Swapping nanobody side chains against a Naegleria phosphoesterase

How do you cover a helical surface where glutamates sit right beside hydrophobic side chains? Burying a carboxylate without a partner costs energy, but polar partners make poor cover for nonpolar neighbors. That was the problem posed by this site on the Swiss Army Knife 2H phosphoesterase domain-containing protein from Naegleria. All structures here were modelled, and every binding verdict is a prediction drawn from the modelled interface, not a measurement.

Target: MAPKHSSKIGKKTISSTLGQGELVFNGGYLGLSGEIVEIFCETFKPHIEKHVPKEYQKKKDDRDKSSHHHITLMLKEDVKKALEALPNVFPDFLPPNANAESLNIEHLLNVMAQNVNFSEIKCLGIGRQAKGSDETLFLVVEWPSANSFLQKVNATTRDFHITLGFKDKDIHGVAKNYTTLLK

Starting nanobody: QVQLVESGGGSVQAGGSLRLSCAASGTISSFLKMGWFRQAPGKEREGVAALFVRDGVAYYADSVKGRFTVSLDNAKNTVYLQMNSLKPEDTALYYCAAKDPSNTDYSQQDGYDYWGQGTQVTVSA

Predicted structure:
Amino acid sequence: MAPKHSSKIGKKTISSTLGQGELVFNGGYLGLSGEIVEIFCETFKPHIEKHVPKEYQKKKDDRDKSSHHHITLMLKEDVKKALEALPNVFPDFLPPNANAESLNIEHLLNVMAQNVNFSEIKCLGIGRQAKGSDETLFLVVEWPSANSFLQKVNATTRDFHITLGFKDKDIHGVAKNYTTLLK
Amino acid sequence: QVQLVESGGGSVQAGGSLRLSCAASGTISSFLKMGWFRQAPGKEREGVAALFVRDGVAYYADSVKGRFTVSLDNAKNTVYLQMNSLKPEDTALYYCAAKDPSNTDYSQQDGYDYWGQGTQVTVSA
């Protein structure tokens, strides 16, 4: 039989003033990728080449199995919470008679496409975090409407960022916001 | 001043092909990206394709994926849009656009700084 709807992979095309992109749930997390994200990497490319060792970038590419970048919006656990919240929070954006059992990842992606602003995304520059011998570098992103959406659906608000590279492994559970920007 | 001039538009039957050209007065390698847009009568202007100049990576609207290809010829300082398997809904005025890397404000003019005047593409059934 088919697995629970929240475990399915899904994607939704996004178009904004930043370009084309995709919201993608890959079974582990829901993220934004495409031109909308890569424009920031291209804008900051000389700064990235100066401050992010190529070996760190290779580690990130090996982890992601891709040289492409993304912004994570929700981990799998938050996707489940969001699906459960949709009938109460966004009933007007769902099919008639929708309930938690009938909703799947495509419903969540469609609601996000209509209720998050994909043109407001700002990139502040390169941030850095270190913990012990670990070091990670990322672009710091501000995205207020995405955090507003996350709050409404009982998901964790985030320090949005684009991981650029790390020494051995990425660092989680630390600030990745304007306070981490390189001088 | 940067000037962009599109050419190659015209009339074609459905299923046909056209290649649009965008000649730039400034050096194309100095831009962050080049884009193609279209606007049909009574509709909003929409992005069709974009090309990041440094690495040649391209992005397409879903409606044209697999049918349109954007490319760059640095020697001729020209960007192309190859349009295959054309449909009547591809009928529009097509614009070339360029993004200056020195302008980090992406909120204006659909995210681009310089625009051509457009070239008409008409696809008949």

Numbering is sequential along each chain, not by an antibody scheme. Swaps were always in the nanobody, and the residues they touched belong to the target. Each design was made from the incumbent, the best so far.

1. Asp55→Asn changed a CDR2 carboxylate that sat near the like-charged Glu42. As a variant of the incumbent, it was a weaker predicted binder. Asn55 hydrogen-bonded to Glu42, which looks like better chemistry, so the contacts did not explain the loss.

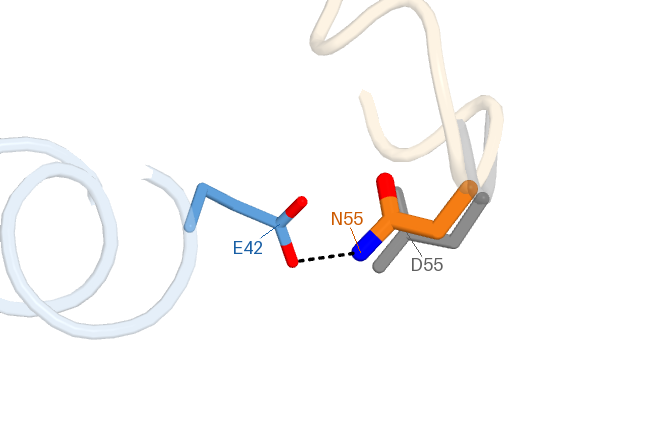
Asp55→Asn near Glu42, with the old side chain gray, the new one orange and target residues blue. The close-ups each come from a single predicted structure, whose polar contacts are dashed; the description keeps to bonds found in a majority of the models.

2. Phe52→Val replaced a CDR2 ring lying against Glu35, Glu38, Ile39 and Glu42. The predicted verdict was strongly unfavorable. The model could not place the nanobody reliably, perhaps because valine was too small to span that stretch of helix.

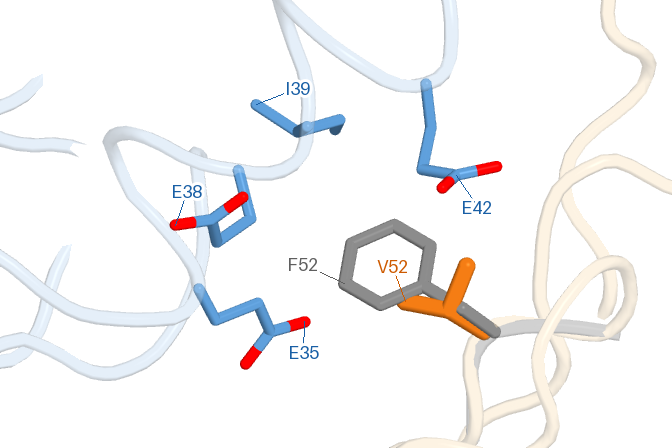
Phe52→Val overlaid on the incumbent's pose, with Glu35, Glu38, Ile39 and Glu42.

3. Leu32→Ile, Arg54→Lys and Asp55→Asn came together. Leu32 in CDR1 touched Ile39 and Glu42, Arg54 in CDR2 salt-bridged Glu42 and leaned on Lys45, and Asp55 sat near Glu42. With these swaps, predicted binding was greatly weakened. No dependable pose emerged. Altered branching or the lost guanidinium may have mattered, but neither was tested alone.

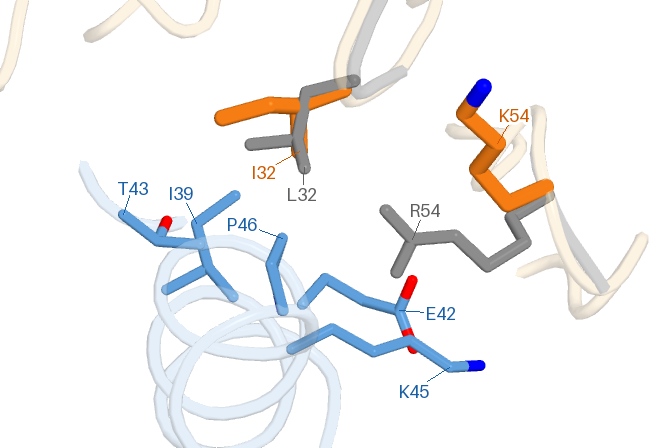
Leu32→Ile and Arg54→Lys, with Ile39, Glu42 and Lys45.

4. Tyr59→Asp removed a CDR2 ring that covered Gly34, Glu35 and Glu38. The prediction: a much worse binder. Its placement was uncertain. Aspartate presumably gave up that broad cover while bringing negative charge toward the glutamates.

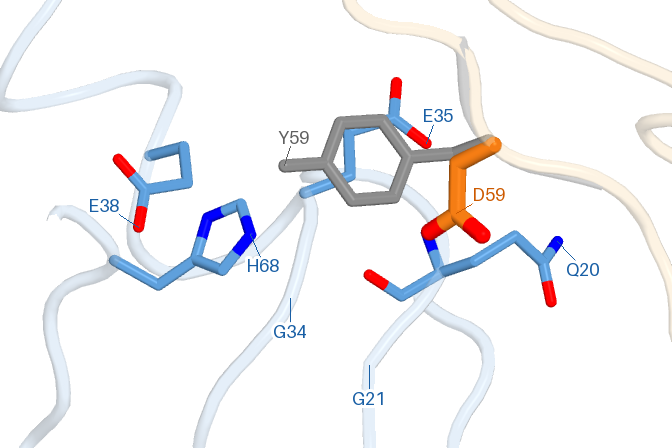
Tyr59→Asp overlaid on the incumbent's pose, with Gly34, Glu35 and Glu38.

5. Phe52→Leu, Asp55→His and Thr104→Leu altered the ring on the helix, the acid near Glu42, and a CDR3 residue without steady target contact. The trio was expected to weaken the complex severely. No trustworthy pose resulted. Design 2 made the lost ring a suspect, though any of these swaps could have contributed.

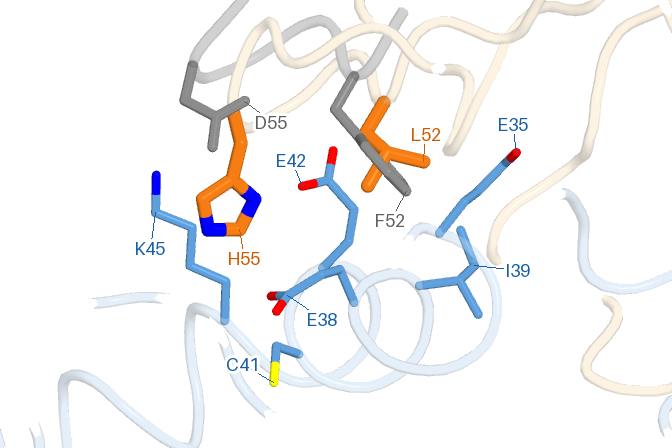
Phe52→Leu and Asp55→His, with Glu35, Glu38, Ile39 and Glu42.

6. Leu32→Phe enlarged the side chain against Ile39 and Glu42. Its predicted binding fell far short of the incumbent's. The model found no settled arrangement, suggesting that leucine's shape mattered more than hydrophobicity alone.

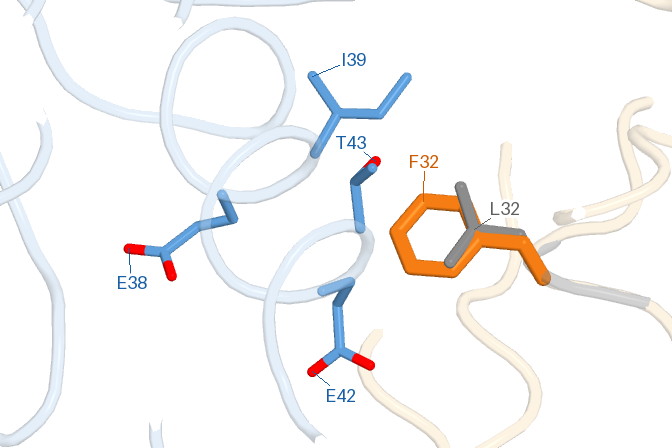
Leu32→Phe overlaid on the incumbent's pose, with Ile39 and Glu42.

7. Arg54→Lys and Asp55→Asn, both beside Glu42, were joined by Tyr106→Arg. Tyr106 in CDR3 touched Leu18 and Ile39 and hydrogen-bonded to Thr43, while its backbone bonded to Thr17. This variant was a far weaker predicted binder. It had no reliable pose. Charge probably suited that nonpolar patch poorly, although the CDR2 swaps also appeared in design 3.

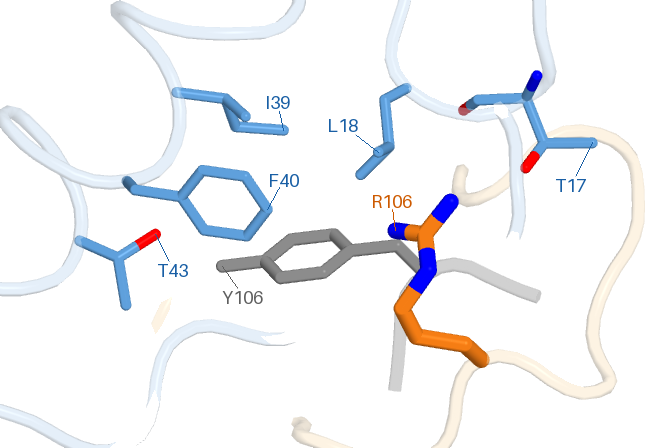
Tyr106→Arg overlaid on the incumbent's pose, with Thr17, Leu18, Ile39 and Thr43.

8. Ala50→Lys lengthened a CDR2 residue that only grazed Glu35. The computed verdict was very unfavorable. The docking was uncertain despite the complementary charge, perhaps for lack of room.

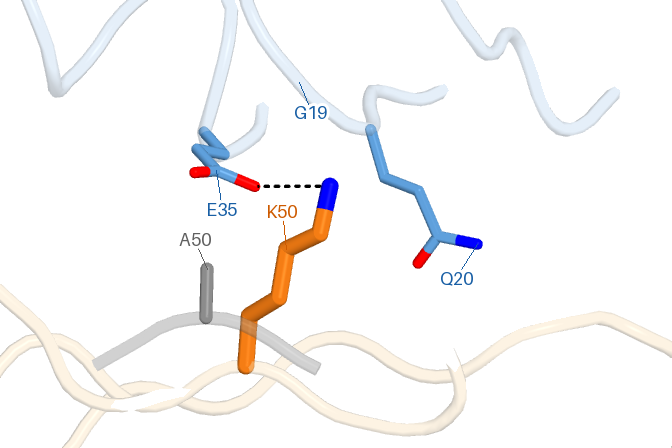
Ala50→Lys, with Gln20 and Glu35.

9. Tyr106→Phe removed the hydroxyl from the ring that touched Leu18 and Ile39 and bonded to Thr43. Predicted binding was greatly improved, making this the incumbent. Phe106 lost the Thr43 hydrogen bond, kept the other contacts and reached Phe40. Elsewhere, the nanobody's Arg54 came close to the like-charged Lys45. A wholly nonpolar ring likely settled better into this patch, outweighing the lost bond.

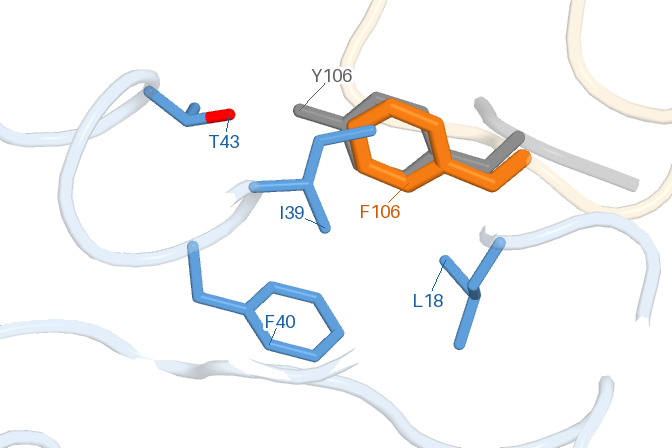
Tyr106→Phe, with Leu18, Ile39, Phe40 and Thr43.

10. Asp55→Asn, Val57→Arg and Gly111→Gln came together. Asp55 neighbored Glu42, Val57 in CDR2 had no steady contact, and Gly111 in CDR3 brushed Thr17. The prediction: a better binder, so all three were carried forward. Asn55 hydrogen-bonded to Glu42, Arg57 salt-bridged Glu38 and hydrogen-bonded to Ser67 and His68, and Gln111 rested against Leu18. The nanobody's Lys99 gained contact with Ile39 as Leu32 lost it. Since Asn55 alone had fared worse, the longer side chains plausibly supplied the gain, but neither was isolated.

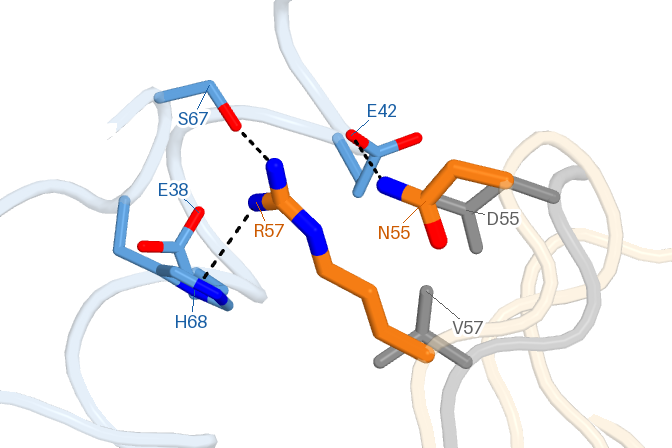
Val57→Arg and Asp55→Asn, with Glu38, Glu42, Ser67 and His68.

11. Ala50→Arg revisited the small residue at the edge of Glu35. It was expected to weaken the complex considerably. Arg50 did salt-bridge Glu35, and the nanobody's Tyr60 and Phe106 gained backbone hydrogen bonds, but its Leu32, Asp62 and Lys99 lost contact with Thr43, Thr13 and Ile39, respectively. As with lysine, the extra bulk may have disturbed the fit.

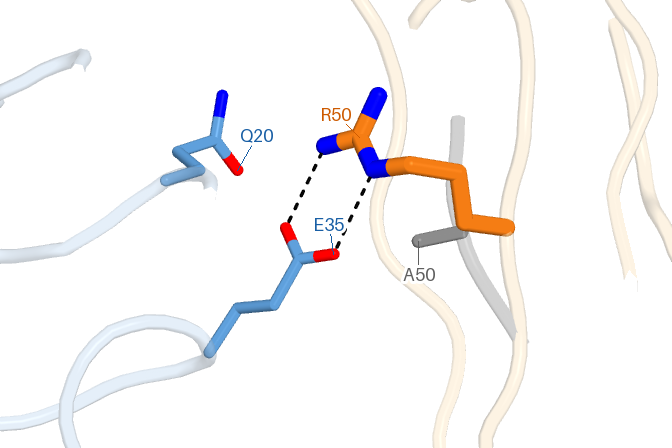
Ala50→Arg, with Gln20 and Glu35.

12. Phe52→Ile put a branched chain where the ring met Glu35, Glu38, Ile39 and Glu42. Its predicted binding badly underperformed the incumbent's. The pose was again unresolved. Together with the valine and leucine designs, this suggested a need for a broad, flat side chain.

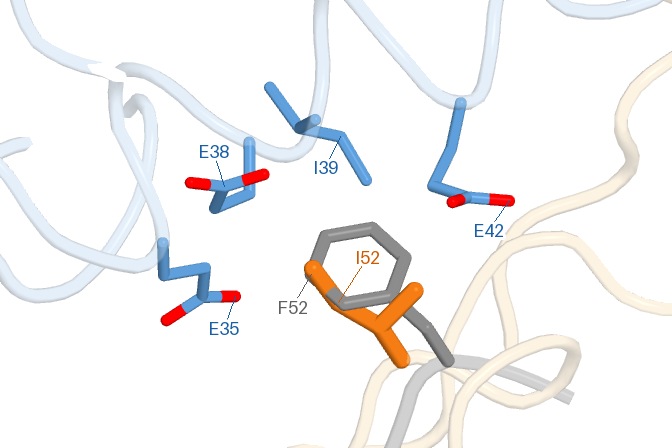
Phe52→Ile, with Glu35, Glu38, Ile39 and Glu42.

13. Lys99→Arg kept the charge on a CDR3 residue touching Ile39. The variant was a stronger predicted binder and became the incumbent. Arg99 still touched Ile39, and the nanobody's Gln111 joined it there, while its Lys33 left Ile39 and its Thr104 left Thr43. No new salt bridge appeared, so subtler packing may have been responsible.

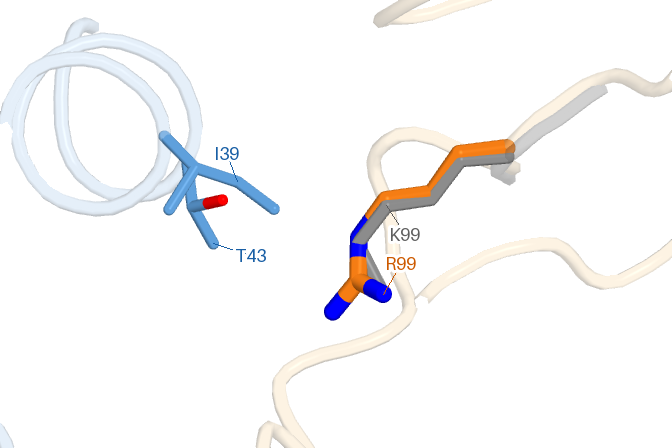
Lys99→Arg, with Ile39 and Thr43.

14. Tyr59→Asn replaced the ring now lying over Gly34 and Glu35. The predicted verdict was heavily unfavorable. The nanobody could not be positioned with confidence. Neutral asparagine fared poorly just as aspartate had, pointing to the missing ring more than to charge.

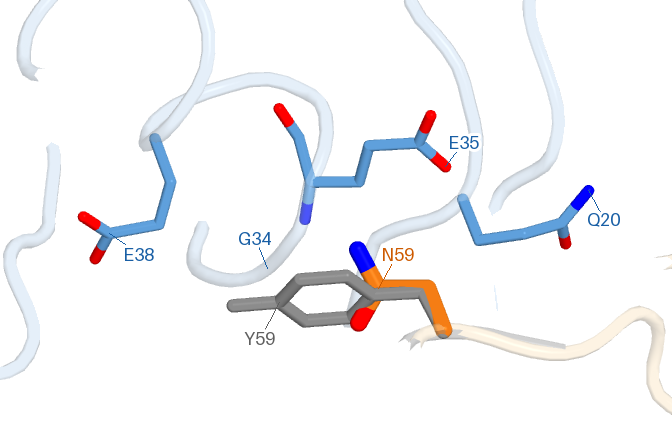
Tyr59→Asn overlaid on the incumbent's pose, with Gly34, Glu35 and Glu38.

15. Arg99→Tyr offered a ring in place of the flexible chain against Ile39. Predicted binding was sharply weakened. Tyr99 kept that contact and the nanobody's Lys33 regained it, but Phe106 came away from Leu18, Ile39 and Phe40. The rigid ring may have displaced CDR3 where lysine and arginine could bend.

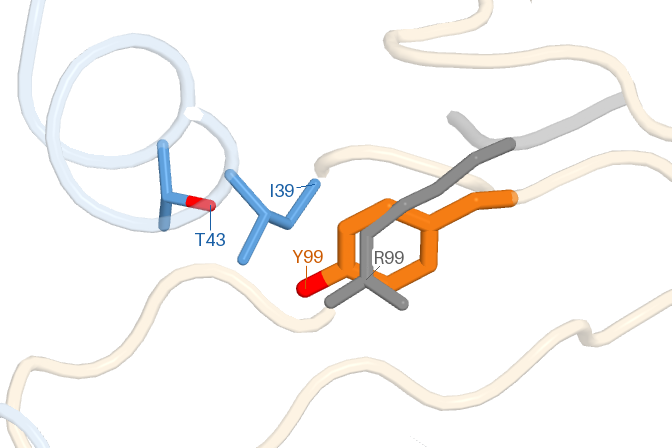
Arg99→Tyr, with Ile39 and Thr43.

16. Lys33→Gln neutralized the CDR1 residue that salt-bridged Glu35. The prediction: a worse binder. Gln33 hydrogen-bonded to Glu35, probably a weaker substitute for the ion pair. In the nanobody's CDR3, Phe106 lost Phe44, and Gln111 still touched Thr17 but lost Leu18 and its bond to the Thr17 backbone.

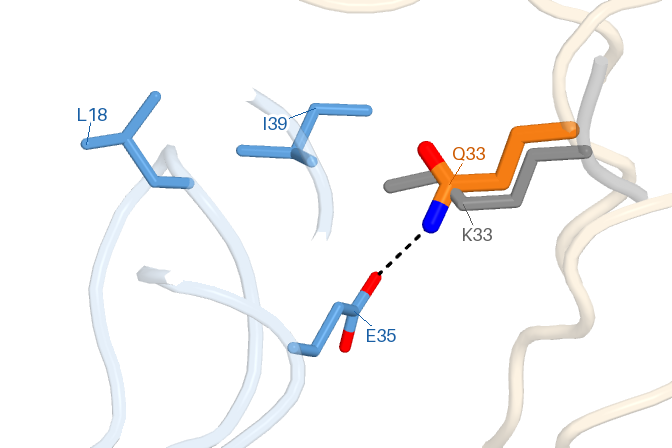
Lys33→Gln, with Leu18, Glu35 and Ile39.

The best overall was design 13, carrying Asp55→Asn, Val57→Arg, Lys99→Arg, Tyr106→Phe and Gly111→Gln. It had a confidently modelled interface and was predicted to bind far better than the start.

Final nanobody: QVQLVESGGGSVQAGGSLRLSCAASGTISSFLKMGWFRQAPGKEREGVAALFVRNGRAYYADSVKGRFTVSLDNAKNTVYLQMNSLKPEDTALYYCAARDPSNTDFSQQDQYDYWGQGTQVTVSA

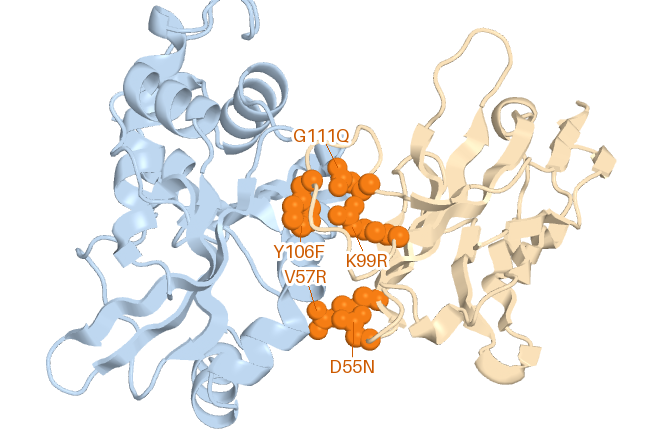
The final complex, with the target pale blue, the nanobody pale orange and side chains that differ from the start as orange spheres.

For this target, the predictions favored aromatic cover with positive charges around it. Phenylalanine at nanobody position 106 suited the patch of Leu18, Ile39, Phe40, Thr43 and Phe44, while Phe52 and Tyr59 covered the acidic helix face. The nanobody's Lys33, Arg57 and Arg54 paired with Glu35, Glu38 and Glu42, respectively, though only Lys33 was tested alone. Arginine was preferred at 99, against Ile39, and Asn55 and Gln111 had support only as part of a combination. The predictions argued against shrinking the rings at 52 or 59, putting rings at 32 or 99, restoring the hydroxyl at 106, or replacing the small Ala50 with a long cation, even one that could reach a glutamate.